# Mutations in a minibinder against ClpS

The target was ClpS, a bacterial adaptor that delivers substrates to a Clp protease.

Target sequence: MSTDVPFLPFEQGDPSHDEVVEIALPTRVVLYNDDWHTFDEVIEQIIRATSCSYDHAEACTYEVHHHGKSIVFEGDMGDCLRVSSVLEEISLHTQLEC

Starting binder, 74 residues: SEEEMEETLEMALRLARRILRKFERARREGNKKKVRRYKAQARSFLKIVRKVFAGVENPVLDEVIATLERIINA

In silico complex, binder last:
């Protein structure tokens, strides 16, 4: 099992062909505020999506409430797609960004 | 790995199709705020897809791009 799309870092690992490019752009999942969900619902869903600590999910939830949005996860595209999908199961609004 | 790339593209397609469905509903309902929101989501998503899969030839990738462009250009 490997973690790789044919990708590689700038210098580490096995930078064989065109794989080096993909590590230049970490992807982020941004969660936006809405008027349908309680704090507890958002916190629980962030934990389910990201496997983060309660404290992190709570901080993200307060940030969404106070600033309208929060970056709740950062990683490769596949992981971000999984996180976004779980968040959107309960109709939370997300956006993938680089 | 090629297996991980294919899995990622399949997930991308599922998300793109979900956005399209929500976009179409928002349009039918006349919800201009949501229409703008889904177009913005699709544009950001397409930008990432094009960067991550630059140079890749794959029919699922083509379908992801077409789905997102359908939202953006509607």
């Amino acid at each position: 099992m490997s973690t790789d799309v044919p990708f590689l870092p700038f210098e580490q690992g096995d930078p064989s062909h065109d794989e080096v490019v993909e590590i230049a752009l970490p992807t982020r999942v941004v969660l936006y505020n809405d008027d349908w969900h309680t704090f507890d619902e958002v916190i629980e869903q962030i934990i389910r999506a990201t496997s983060c600590s309660y404290d992190h999910a709570e901080a993200c939830t307060y940030e969404v409430h106070h600033h309208g949005k929060s970056i709740v996860f950062e990683g490769d595209m596949g992981d971000c797609l999984r996180v976004s999908s779980v968040l959107e199961e309960i109709s939370l609004h997300t956006q993938l960004e680089c | 790995s090629e297996e991980e790339m294919e899995e990622t593209l399949e997930m991308a397609l599922r998300l793109a199709r979900r956005i399209l469905r929500k976009f179409e509903r928002a349009r039918r309902e006349g919800n201009k705020k949501k229409v703008r929101r889904y177009k913005a989501q699709a544009r950001s998503f397409l930008k990432i897809v094009r960067k991550v899969f630059a140079g890749v030839e794959n029919p699922v990738l083509d379908e992801v791009i077409a789905t997102l462009e359908r939202i953006i250009n509607a």

The site comprised a ClpS helix bearing Met77, Leu81 and Glu88, and a strand leading from His93 toward Cys98. Binder helix 1 lay against the target helix, while helix 2 reached both helix and strand. All structures and binding effects were computed rather than measured. Each mutant was made from, and compared with, the best design so far, called the baseline.

## I48A

I48A left predicted affinity far higher, and the mutant became the baseline. In helix 2, Ile48 had rested against ClpS Met77, Leu96, Glu97 and Cys98. Alanine only grazed this patch, and binder Tyr38 and Phe45 lost contact with target His93 and Met77, respectively. Lost contacts do not explain a gain, but isoleucine may have been too bulky for the helix to settle.

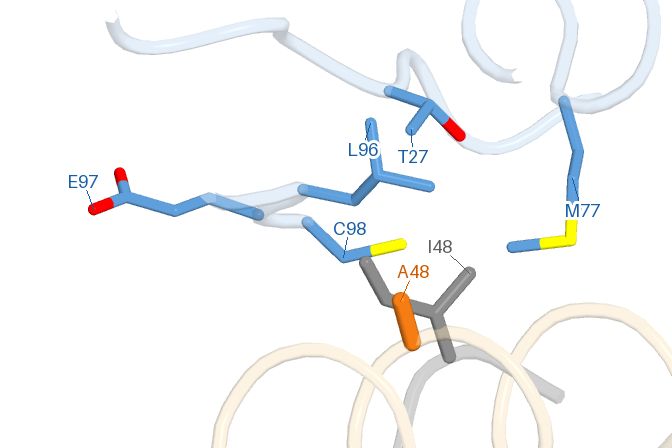
I48A near ClpS Met77, Leu96 and Cys98, with the old side chain gray, the new one orange and target residues blue. Throughout, dashed lines are the polar contacts of just the one model drawn; the text goes by what most predictions agree on, which may be fewer bonds.

## A12I+F45W

Between A12I+F45W and the baseline, the baseline was by far the better predicted binder. Ala12 in helix 1 had touched ClpS Leu81, and Phe45 in helix 2 had covered Leu81 and Leu96. The mutant could not be placed reliably, perhaps because one or both larger side chains crowded this hydrophobic surface.

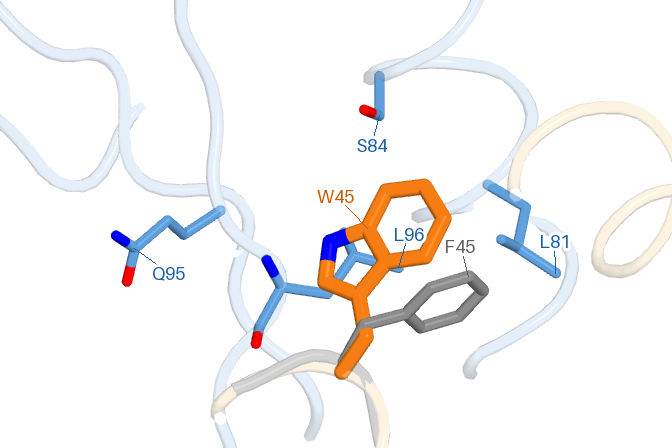
F45W, overlaid on the baseline pose, near ClpS Leu81 and Leu96.

## R18V+A48V

After R18V+A48V, computed affinity was about the same, so the baseline stayed. Helix 1 lost the hydrogen bond from Arg18 to the backbone of ClpS Glu88, while Val48 regained the contacts isoleucine had made. Binder Phe45 recovered target Met77, but Leu15 left Leu81. Gains and losses may have cancelled.

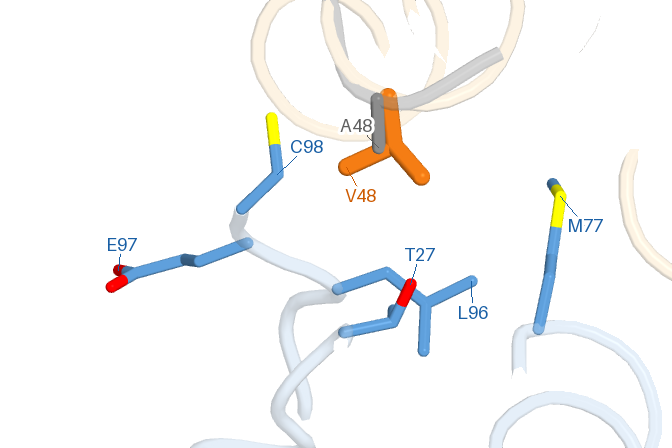
A48V near ClpS Met77, Leu96, Glu97 and Cys98.

## V49P+V52H

The V49P+V52H mutant was expected to bind far less avidly than the baseline. Both helix 2 positions still touched ClpS Met77, although binder Lys51 lost target Cys98. Proline disrupts helical hydrogen bonding, and histidine is a polar partner for methionine, so either could have been responsible.

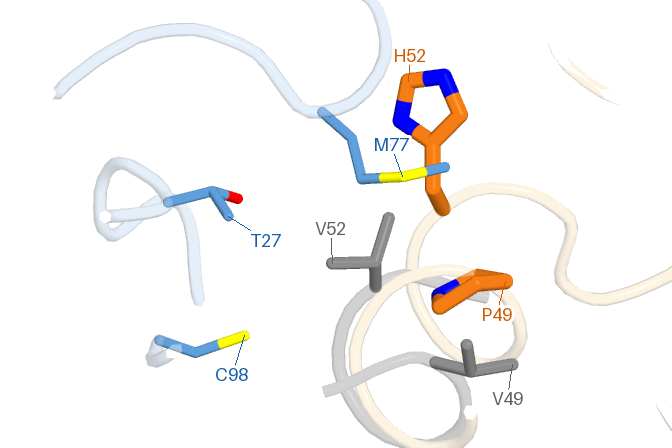
V49P+V52H near ClpS Met77 and Cys98.

## S44R+F45L

It appeared that S44R+F45L left predicted affinity far lower. Ser44 in helix 2 had hydrogen-bonded to the backbone of ClpS Leu96, whereas arginine bonded to Gln95. Leu45 scarcely reached target Leu81 and Leu96, and binder Leu15 lost Leu81. Both a backbone anchor and hydrophobic cover were probably compromised.

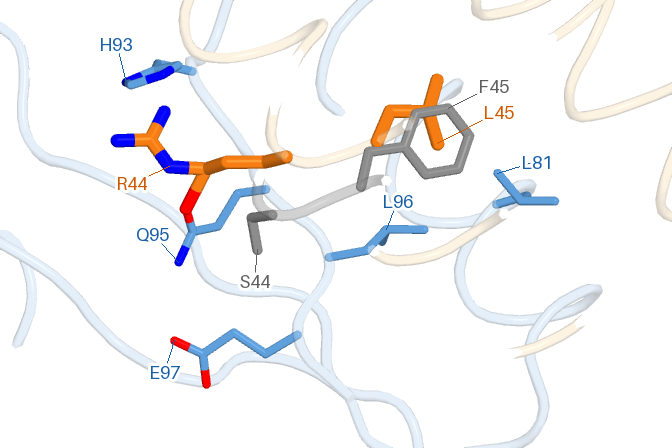
S44R+F45L near ClpS Leu81, Gln95 and Leu96.

## K22A+F45Y

Of K22A+F45Y and the baseline, modelling strongly favored the baseline. Ala22 in helix 1 lacked lysine's salt bridge to ClpS Glu88. Tyr45 hydrogen-bonded to target Ser84 and Thr94 and lay against Gln95 and Leu96, but left Leu81. Binder Leu15 also left Leu81, and Phe53 lost Met77. The new contacts apparently could not replace the salt bridge and nonpolar packing.

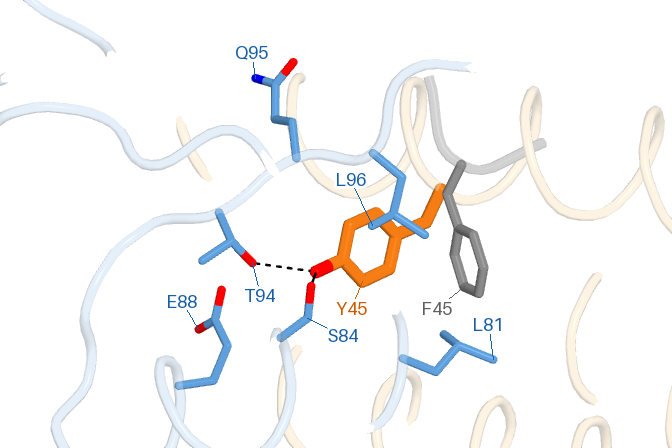
F45Y near ClpS Leu81, Ser84, Thr94 and Leu96.

## E2A

After E2A, predicted affinity was essentially unchanged, and the mutation was not kept. Neither glutamate nor alanine at the start of helix 1 made a stable contact with ClpS.

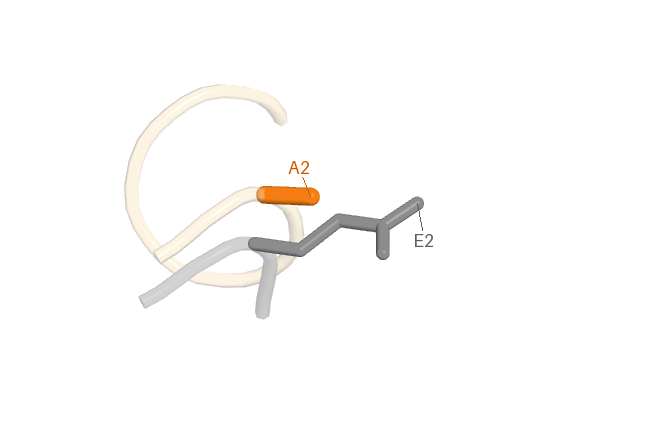
E2A, with no ClpS residue close enough to be drawn.

## V52A

The V52A mutant was expected to bind much as the baseline did, and was not carried forward. Alanine still reached ClpS Met77. Binder Val49 lost that contact, while Lys47 and Ala48 settled against target Cys98. A small nonpolar side chain seemed sufficient here.

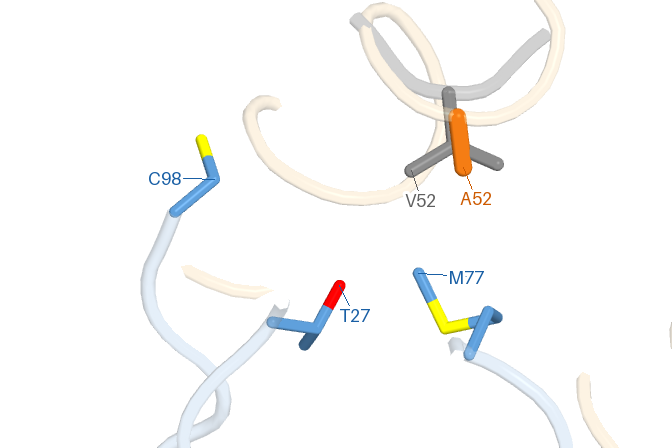
V52A near ClpS Met77 and Cys98.

## R18I

R18I left modelled affinity lower. Isoleucine could not reproduce arginine's hydrogen bond to the ClpS Glu88 backbone, although binder Lys22 took it up. Binder Leu15 lost target Leu81, and Val49 and Phe53 lost Met77. A nonpolar group probably suited this acidic edge poorly, a cost that Val48 may have masked in R18V+A48V.

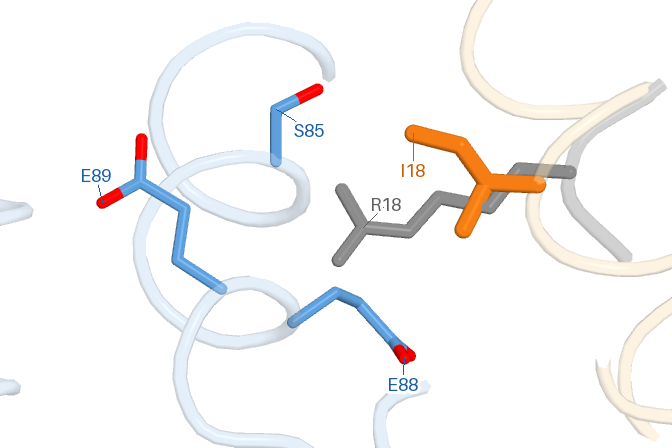
R18I near ClpS Ser85, Glu88 and Glu89.

## A12L+F45Q

Between A12L+F45Q and the baseline, the stronger predicted binder was the baseline, by a wide margin. Both original residues had touched ClpS Leu81, and the mutant had no dependable binding mode. Leucine may have crowded the interface, while glutamine offered a polar amide to a surface of leucines.

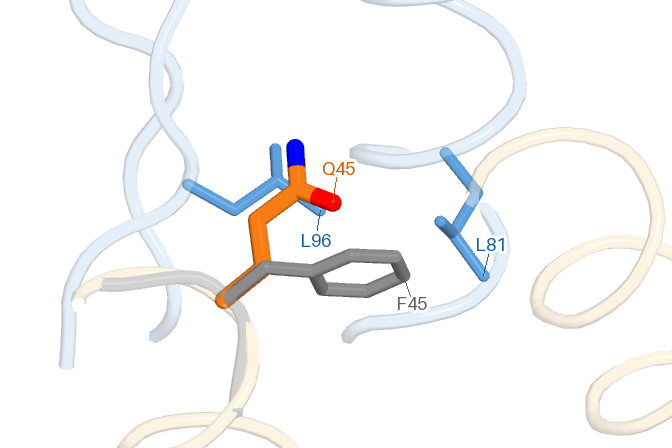
F45Q, overlaid on the baseline pose, near ClpS Leu81 and Leu96.

## M11Y

After M11Y, computed affinity was far lower. Met11 in helix 1 had lain across ClpS Gly78, Leu81 and Arg82, and with tyrosine the binder's position became uncertain. A rigid ring presumably could not follow the target helix as flexible methionine had.

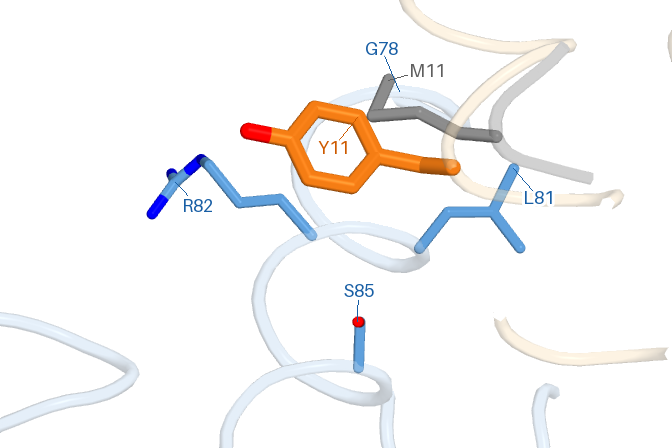
M11Y near ClpS Gly78, Leu81 and Arg82.

## L15G

The L15G mutant was predicted to bind far more weakly than the baseline, and no reliable complex emerged. Leu15 had nestled against ClpS Leu81. Glycine removed that side chain and may also have destabilized helix 1.

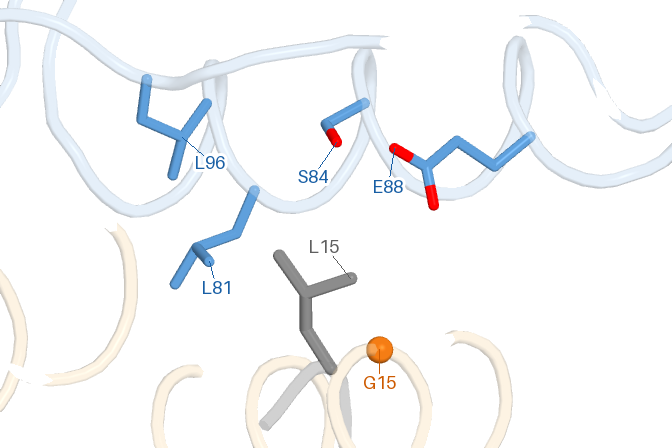
L15G near ClpS Leu81, Ser84 and Leu96.

## R18K

It would seem that R18K left predicted affinity about where it was, and arginine was retained. Lysine lost the backbone hydrogen bond and only brushed ClpS Glu88 and Glu89. Set beside R18I, this suggested that a long, positive side chain mattered more than that particular bond.

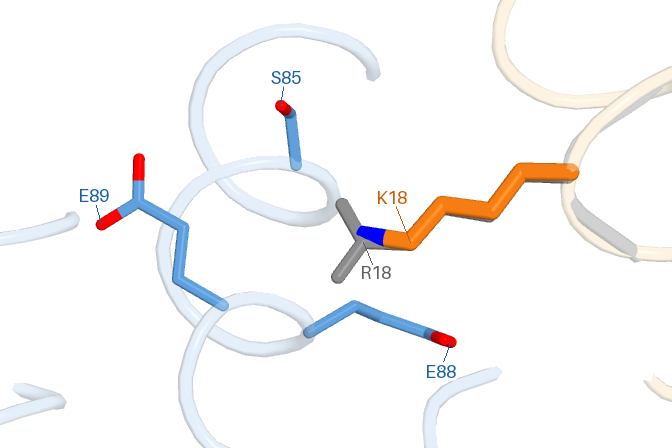
R18K near ClpS Glu88 and Glu89.

## A48R

Of A48R and the baseline, the baseline was much the better binder in the model. Ala48 had lightly touched ClpS Met77, Leu96 and Cys98, whereas the mutant found no convincing placement. Arginine was probably too long and too polar for this space.

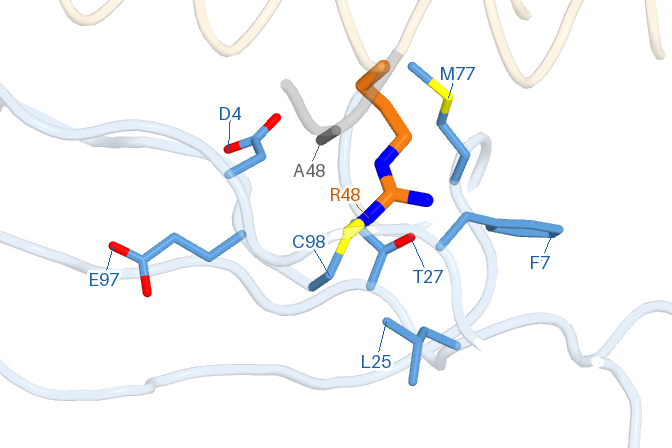
A48R near ClpS Met77, Glu97 and Cys98.

## A48M+V52L

After A48M+V52L, expected affinity was far lower, and the binder could not be docked reliably. Both original residues had faced ClpS Met77. Since the replacements were also hydrophobic, excess size at one or both positions was the likelier cause.

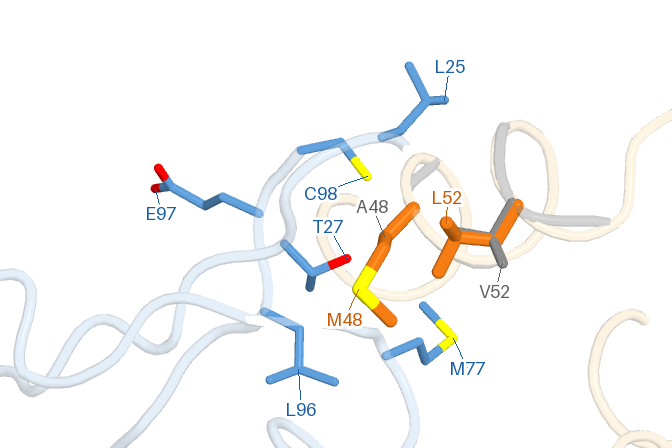
A48M+V52L, overlaid on the baseline pose, near ClpS Met77, Leu96 and Cys98.

## A48W+V49L

The A48W+V49L mutant was expected to bind far less avidly than the baseline. Larger side chains replaced two neighbors that had touched ClpS Met77, and the complex became ill-defined. The added bulk may have held helix 2 away from the target.

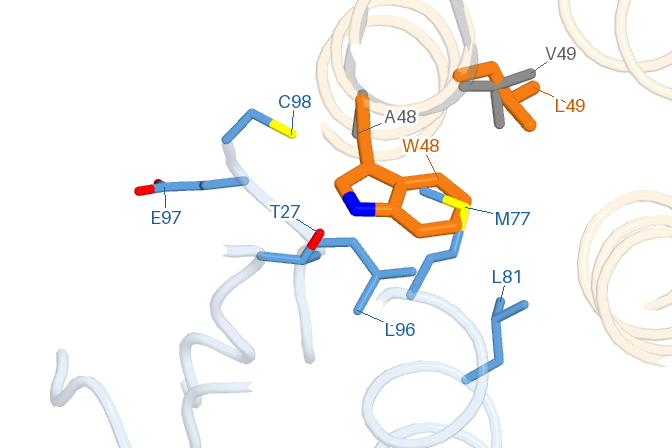
A48W+V49L, overlaid on the baseline pose, near ClpS Met77, Leu81 and Leu96.

## Q41A+S44N

Q41A+S44N left predicted affinity far lower. Gln41 in helix 2 had hydrogen-bonded to ClpS Glu88 and the Thr94 backbone, whereas alanine merely leaned on Gln95. Asn44 bonded to target Gln95 instead of the Leu96 backbone. Together, the mutations probably loosened the binder's hold on the strand.

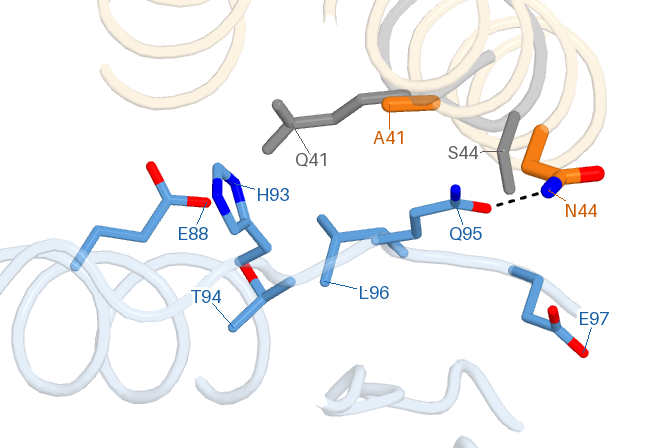
Q41A+S44N near ClpS Glu88, Thr94, Gln95 and Leu96.

## A48V+K51A

Between A48V+K51A and the baseline, the better predicted binder was the mutant, which became the new baseline. Val48 fitted against ClpS Met77, Leu96, Glu97 and Cys98, and binder Phe45 regained Met77. Lys51 in helix 2 had rested on target Cys98, while alanine only skimmed Leu25 and Cys98. Valine may have filled the space without isoleucine's crowding, but neither mutation was tested alone.

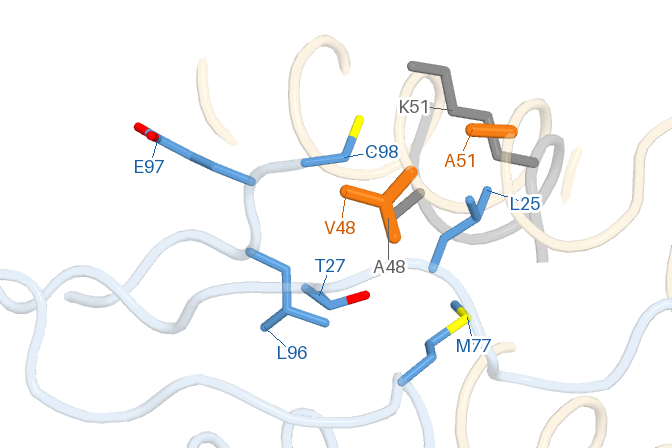
A48V+K51A near ClpS Leu25, Met77, Leu96 and Cys98.

## The final design and its site

The best design differed from the start by I48V+K51A and was predicted to bind far better, with a confidently modelled interface.

Final sequence: SEEEMEETLEMALRLARRILRKFERARREGNKKKVRRYKAQARSFLKVVRAVFAGVENPVLDEVIATLERIINA

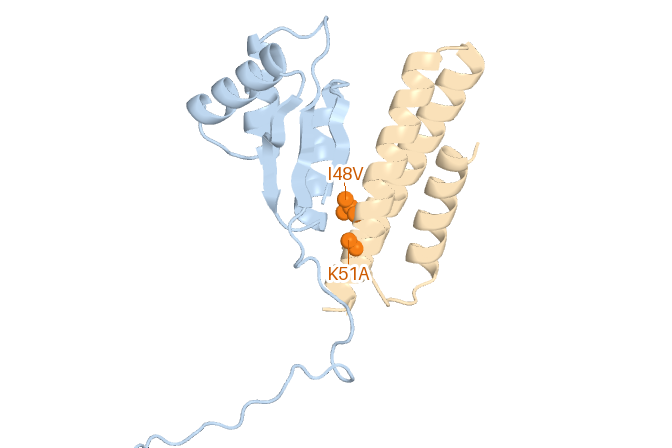
The final complex, with ClpS pale blue, the binder pale orange and side chains differing from the start as orange spheres.

The predictions favored close hydrophobic cover of ClpS Met77, Leu81 and Leu96. From helix 1, this meant flexible Met11 rather than tyrosine, and Leu15 rather than glycine. From helix 2, it meant Phe45 and a small residue at position 48, either alanine or, in the best design, valine together with Ala51. Position 52 accepted valine or alanine. Every mutant with a replacement for Ala12, Phe45 or Val49 fared much worse, although each carried two mutations.

Around this core, the predictions favored polar anchors. Binder Gln41 and Ser44 hydrogen-bonded to the backbone of the target strand, while Arg18 and Lys22 formed salt bridges with ClpS Glu88 in the final design. Lysine could also serve at position 18. The changes to avoid, by these predictions, were added bulk facing Met77 or Leu81, proline or glycine within the contacting helices, and loss of the strand hydrogen bonds or of positive charge near Glu88.